The target was a protein from the Parcubacteria group that contains a pyridoxamine 5'-phosphate oxidase N-terminal domain, and the sequence used may represent just one domain of it. The binder was a nanobody of 112 residues.

Target sequence: MNTQIQALLDKENVGVLSVLLPDGSPHVSAMHYSYSAEPFRIFVQTALPTNKTWHFERDGDTVKGAFVVGLSENDWVTLQVRGDVSLVRDPARLEEITKIHYAKFPHAEEYRDSGNVFLEIVPNWSRYSDFKTKPKTVIRHIGE

Starting nanobody: EVQLVESGGGLVQAGGSLRLSCVASGIDKGMFSLAWYRQPPGNERDWVATIFSNSTDYADSVKGRFTVSRDNAKNTLYLQMNSLEPEDTATYYCWDMVRQIWGQGTLVTVSS

Folding the sequences together gives this model.
């Protein structure tokens, strides 16, 4: 993964996740996120039951979603991601993800007993834009 | 503190039936996603069945023979095991995905 993209993902704590609801309408939330670089994955912790999680009644269920980070007016960078969103059910995978997430957000572990779960975003489309250069820098297919 | 305690394991003949229970204590937010795993002697833990909200899902090896259910009033997860086979011999564990905790396990031995 490009070092500028990693720097953005490491610096920011909050991104915006959108998922499609069963009626086809978008649902949008600002969330704390963590990530892995190889493979590129985005992880978010969220409460149950929520509109973001009720689509995942069976193992392997996914919904289409999008994620954006780089919300600061002062940084002039953004990362956009589209992909499949799933509920993490596998104990070994969940252990891996929670180690990553709680390393970034040590205080978030106190919400473990509050009915929270993890979502994993698997990117199939991505775009990094840096507007500080002329012409602007654009990187696509991140972690592909 | 949340704890999961399995019970109902034992020795059963092939073709027989057994019902396992997993009692959850210390829960204040209800039971959202609970699962059964099993660990055959000398092997890794394998997924058996999950109950999530109002849906159930099963490993192919147990479909049609095992049924997972829960009683929210008793904070109890059940596994009804029918048509048991020697390969079903394992320690059976209850797992809470939300809290990421395991029970201690209950041994099921299926004799031929």
């Amino acid at each position: 993964m490009n070092t500028q993209i990693q720097a953005l993902l490491d610096k920011e704590n909050v991104g915006v996740l959108s998922v499609l609801l069963p009626d086809g309408s978008p649902h949008v939330s600002a969330m704390h996120y963590s990530y892995s670089a190889e493979p590129f994955r985005i992880f978010v912790q969220t409460a149950l039951p929520t509109n973001k999680t009720w689509h995942f009644e069976r193992d392997g269920d996914t919904v289409k979603g999008a994620f954006v980070v780089g919300l600061s007016e002062n940084d002039w960078v953004t990362l956009q991601v589209r992909g499949d969103v799933s509920l993490v059910r596998d104990p070994a995978r969940l252990e891996e993800i929670t180690k990553i997430h709680y390393a970034k957000f040590p205080h978030a572990e106190e919400y473990r007993d509050s009915g929270n779960v993890f979502l994993e975003i698997v990117p199939n489309w991505s775009r990094y834009s840096d507007f500080k250069t002329k012409p602007k820098t654009v990187i696509r297919h991140i972690g592909e | 503190e949340v704890q999961l305690v399995e019970s109902g394991g034992g020795l059963v003949q092939a073709g027989g039936s057994l019902r396992l229970s997993c009692v959850a204590s210390g829960i204040d937010k209800g039971m959202f996603s609970l699962a059964w795993y099993r660990q055959p002697p000398g092997n890794e833990r394998d997924w058996v069945a999950t109950i999530f909200s109002n849906s159930t899902d099963y490993a192919d090896s147990v479909k049609g023979r095992f049924t997972v259910s829960r009683d929210n009033a008793k904070n109890t997860l059940y596994l009804q095991m029918n048509s048991l086979e020697p390969e079903d011999t394992a320690t059976y564990y209850c797992w809470d995905m939300v809290r990421q905790i395991w029970g201690q396990g209950t041994l099921v031995t299926v004799s031929s």

Residues are numbered sequentially along each chain, without an antibody numbering scheme. Every structure and every verdict on binding described here came from computation, and none was measured.

The site combined a helix bearing Pro91, Leu94 and Thr98, strand residues Leu87 and Val117, and loops that supplied Leu48, Phe56 to Asp59, Arg89 and Arg112 to Gly115. The starting nanobody covered the helix with Trp95 and Gln100 of CDR3 and the framework residues Tyr37 and Trp102. Its CDR2 lay against the loop around target Arg58, while CDR1 reached target Leu48, Ser114 and Gly115. Each step applied one mutation to the baseline, the best design found up to that point.

## Step 1: Q100V

Q100V was predicted to weaken binding severely. In the starting design, Gln100 of CDR3 rested against Leu94 on the target helix. With valine, the complex could not be modelled reliably, so there were no new contacts to compare. Valine might seem a natural partner for leucine, but it is short and branches next to the backbone, and it may have lacked the reach of glutamine. The starting design remained the baseline.

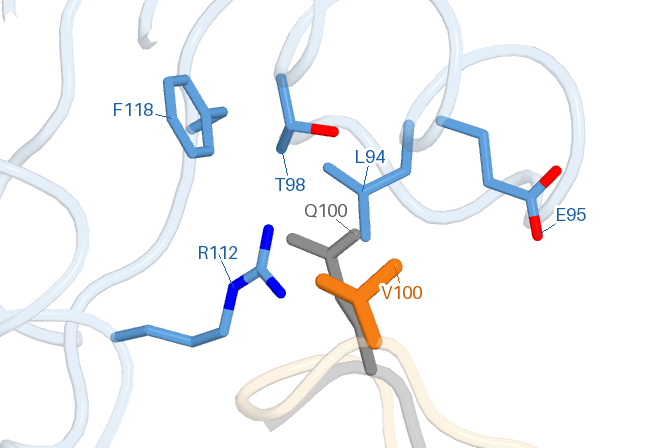
Q100V near target Leu94, Glu95 and Thr98, with the old side chain in gray, the new one in orange and target residues in blue. Throughout, dashed lines are the polar contacts of just the one model drawn; some don't hold up in repeat predictions, and the text doesn't count them.

## Step 2: F52L

According to the structural model, F52L increased binding to the target. Phe52 of CDR2 had touched target Leu48, Phe56 and Leu87, whereas leucine kept only Leu87. Elsewhere, binder Arg99 gained a salt bridge with target Asp113, and binder Gln100 gained a hydrogen bond to target Thr98. Binder Phe32 lost its contact with target Leu48, and binder Met97 its contact with target Leu87.

The smaller hydrophobic side chain may have let the nanobody settle into a position where CDR3 could make these polar interactions. F52L was carried forward into the new baseline.

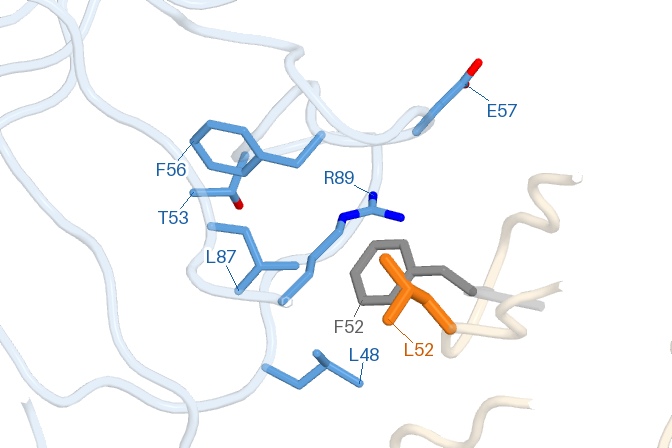
F52L with target Leu48, Phe56, Leu87 and Arg89.

## Step 3: D57E

The D57E variant was predicted to bind more weakly than the baseline. Asp57 of CDR2 lay against target Arg58 and formed a hydrogen bond to the backbone of target Asp59. Glutamate retained the arginine contact but lost the hydrogen bond. The charge was unchanged, so the extra methylene probably carried the carboxylate past its backbone partner, which had little freedom to follow. Asp57 was kept.

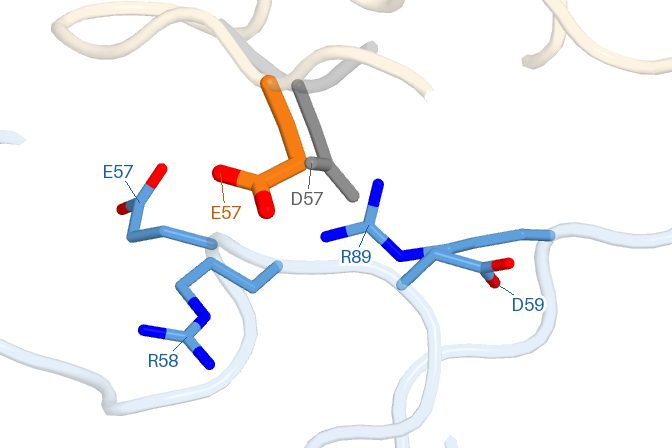
D57E beside target Glu57, Arg58 and Asp59.

## Step 4: Q100V with Leu52 present

On the F52L baseline, the computed effect of Q100V on binding was detrimental. Valine still touched target Leu94 but could not make the hydrogen bond that glutamine now formed with target Thr98. Binder Asp57 also lost its bond to the target backbone, and binder Asp28 came near the like charge of target Asp113.

New packing of binder Lys29 on target Asp113, and of binder Met97 on target Leu87, apparently did not compensate. The penalty was milder than in step 1, a reminder that the cost of a mutation depends on its background. The baseline was unchanged.

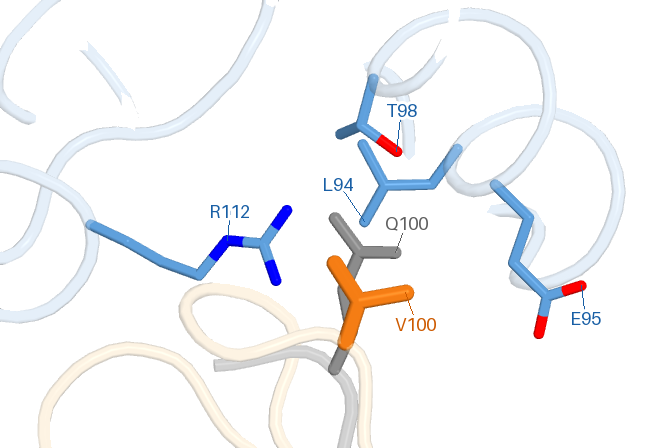
Q100V with target Leu94, Glu95, Thr98 and Arg112.

## Step 5: S55Y

S55Y was classed as strongly reducing the predicted affinity. Ser55 of CDR2 sat against target Glu57, and tyrosine touched both that residue and target Arg58. The added contact did not account for the loss. One possibility is that the large ring fitted poorly where CDR2 closely approached the target loop. Serine stayed.

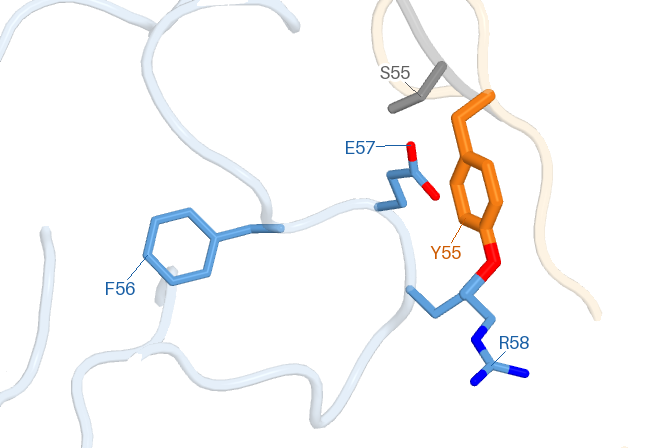
S55Y next to target Phe56, Glu57 and Arg58.

## Step 6: D57N

The expectation for D57N was weaker binding. Asparagine gave up both of the binder aspartate's contacts, with target Arg58 and the backbone of target Asp59, and instead formed a hydrogen bond to the backbone of target Glu57. It has nearly the shape of aspartate but no charge. Taken with step 3, this suggested that the position needed short length and negative charge together. The mutation was not retained.

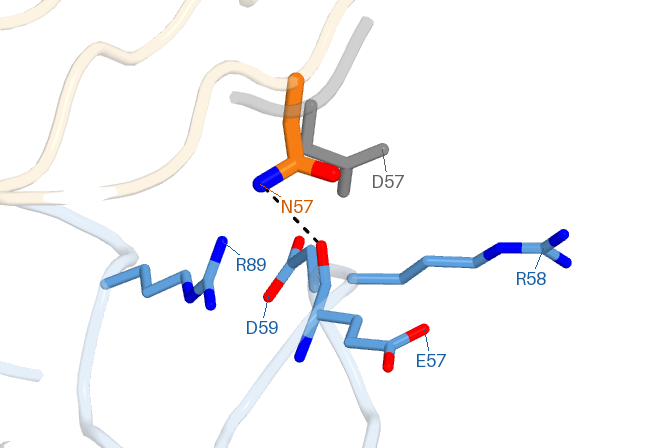
D57N with target Glu57, Arg58, Asp59 and Arg89.

## Step 7: L52W

In the model, L52W greatly decreased binding to the target. Binder Leu52 had touched only target Leu87, while tryptophan reached Leu48 and Arg89 as well. Both aromatic residues examined here thus touched more of the target than leucine did, yet fared worse. A bulky ring may have hindered the seating of the rest of the nanobody. Leucine remained in the baseline.

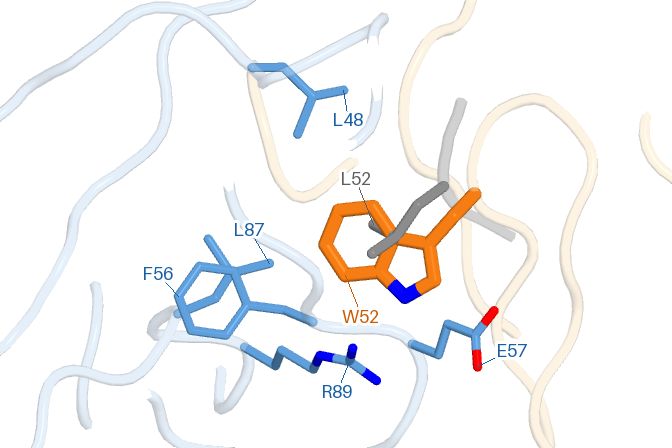
L52W among target Leu48, Phe56, Leu87 and Arg89.

## Step 8: D57K

With D57K, the nanobody was expected to bind far more weakly than the baseline. No dependable arrangement of the complex emerged, so the fate of the aspartate's contacts with target Arg58 and Asp59 could not be followed. Lysine is long and positively charged, and it would probably be repelled by the arginine. It also cannot accept a hydrogen bond as a carboxylate does. Asp57 was again kept.

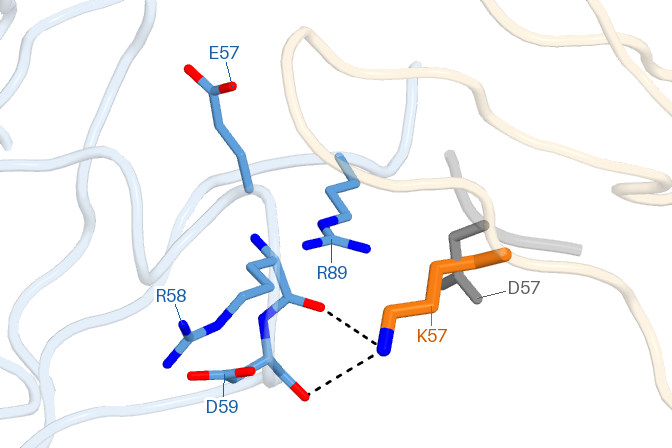
D57K near target Arg58, Asp59 and Arg89.

## Step 9: N54D

The predicted effect of N54D on binding was essentially neutral. Asn54 of CDR2 had touched target Asn51, whereas aspartate made no consistent contact with the target. Binder Leu52 meanwhile picked up a contact with target Leu48. Either the asparagine contact was worth little or the two changes offset each other. With no clear gain, the baseline stood.

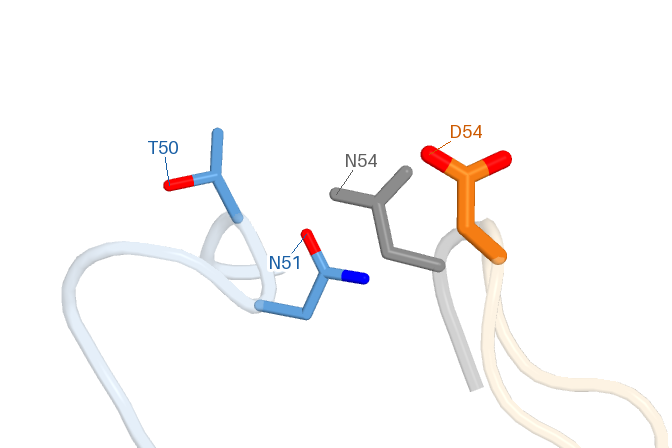
N54D beside target Thr50 and Asn51.

## Step 10: T50V

T50V was classed as affinity-reducing in the prediction. Thr50 of CDR2 only grazed target Arg89, and valine did the same, so the contacts did not explain the result. The two side chains are similar in shape, and the lost hydroxyl may have mattered to the local polar environment or to the nanobody's own structure. Threonine was retained.

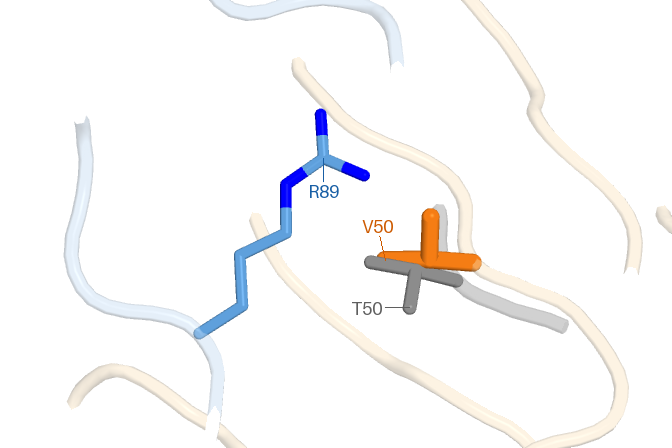
T50V with target Arg89.

## Step 11: F32Y

F32Y was expected to leave binding about unchanged. Phe32 of CDR1 lay over target Ser114 and Gly115, and tyrosine kept only the glycine contact. The added hydroxyl found no hydrogen-bonding partner on the target, and losing the serine contact seemed to cost little. The mutation was not adopted.

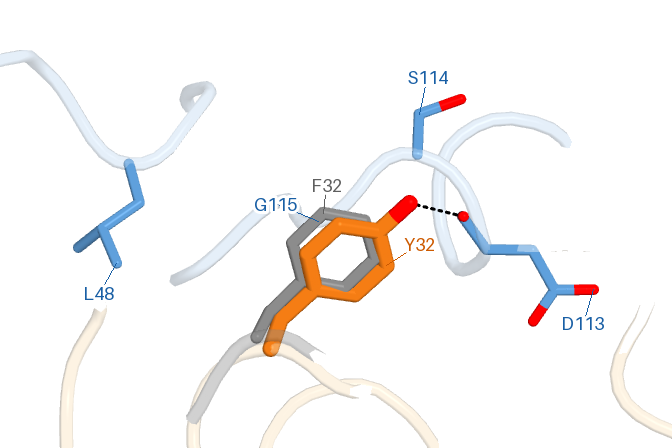
F32Y near target Leu48, Ser114 and Gly115.

## Step 12: W95N

According to the model, W95N sharply decreased binding. Trp95 of CDR3 had packed against Pro91 and Leu94 of the target helix, and the asparagine variant could not be placed on the target with confidence. An indole ring offers a broad surface for proline and leucine to rest on, which a small polar amide cannot supply. Trp95 therefore appeared to be an anchor of the interface, and it was kept.

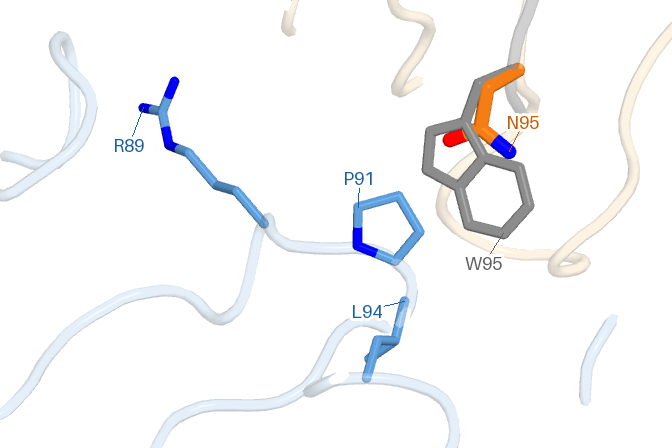
W95N, with the variant laid onto the earlier design's pose, beside target Arg89, Pro91 and Leu94.

## Step 13: Q100N

The Q100N variant was predicted to bind much more weakly than the baseline. Binder Gln100 had both touched target Leu94 and hydrogen-bonded to target Thr98, while asparagine yielded no reliable binding geometry. The amide was preserved but set on a chain one carbon shorter. As with valine, insufficient reach was a plausible cause, and the baseline kept its glutamine.

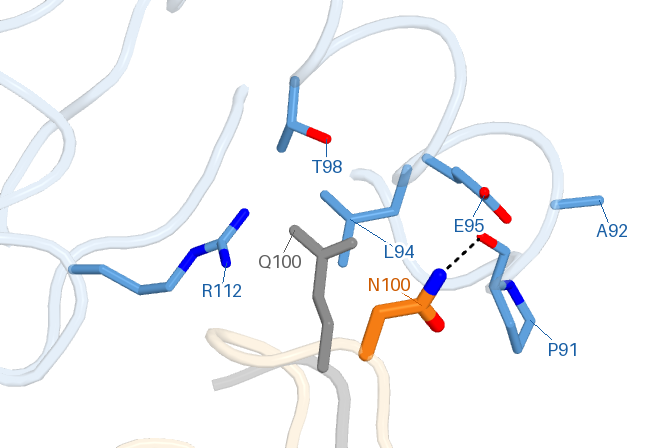
Q100N with target Pro91, Leu94, Glu95 and Thr98.

## Step 14: F32S

The effect of F32S on binding was computed to be roughly neutral. Serine lost the contacts that the binder's phenylalanine had made with target Ser114 and Gly115, and only brushed target Leu48. Binder Arg99 also ceased to pack against target Asp113. Since the ring could be either hydroxylated or removed with little consequence, position 32 probably contributed little. The baseline did not change.

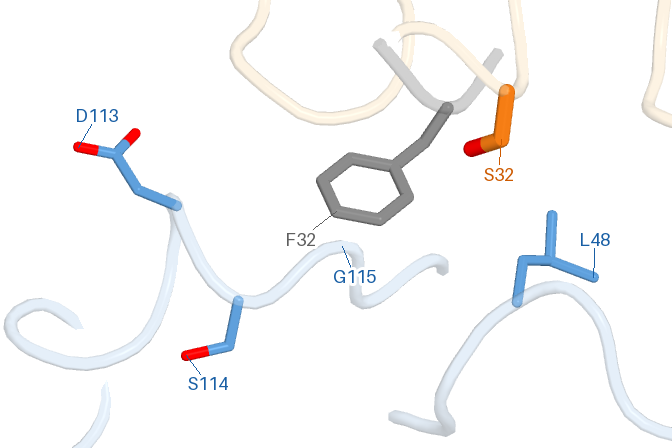
F32S with target Leu48, Asp113, Ser114 and Gly115.

## Step 15: S33Y

S33Y was classed as enhancing the predicted affinity. Ser33 of CDR1 had scarcely reached target Leu48 and Val117, and tyrosine packed against both. The ring probably filled vacant space over these nonpolar side chains and shielded them from water. In contrast to position 55, there seemed to be both room for a larger residue and a hydrophobic surface to receive it. S33Y was carried forward.

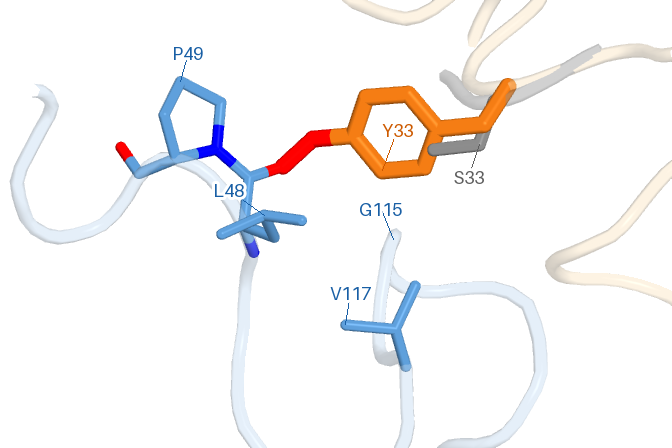
S33Y with target Leu48, Pro49, Gly115 and Val117.

## The resulting design

The best design overall was S33Y/F52L. It was predicted to bind far better than the starting nanobody, although confidence in its modelled interface was only moderate.

Final nanobody: EVQLVESGGGLVQAGGSLRLSCVASGIDKGMFYLAWYRQPPGNERDWVATILSNSTDYADSVKGRFTVSRDNAKNTLYLQMNSLEPEDTATYYCWDMVRQIWGQGTLVTVSS

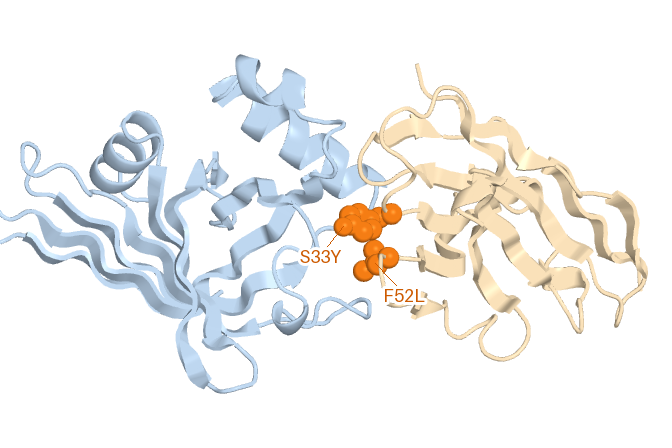
The whole final complex, with the target in pale blue, the binder in pale orange and the side chains that differ from the start as orange spheres.

## What the target favored

At the target helix, the predictions favored a large aromatic residue, binder Trp95, against Pro91 and Leu94. They also favored a long polar one, binder Gln100, that could touch target Leu94 and hydrogen-bond to target Thr98. Binder Tyr37 and Trp102 added packing on target Pro91, and binder Met97 and Val98 touched target Arg89 and Gly115 respectively, but these four were never varied.

On the neighboring hydrophobic surface, the preferred pairing was tyrosine at binder position 33, over target Leu48 and Val117, and leucine at position 52, against target Leu87. Along the target loop from Glu57 to Asp59, the predictions favored the short side chains of binder Ser55 and Asp57, both hydrogen-bonded to the target backbone in the final model. Threonine was preferred to valine at binder position 50, while positions 32 and 54 tolerated the substitutions tried.

The changes to avoid in the binder were bulky rings at 52 and 55, a small polar residue at 95, shorter side chains at 100, and any change in length or charge at 57. Touching more target residues was no guarantee of better predicted binding, and added bulk helped only where it appeared to fill a gap over nonpolar surface.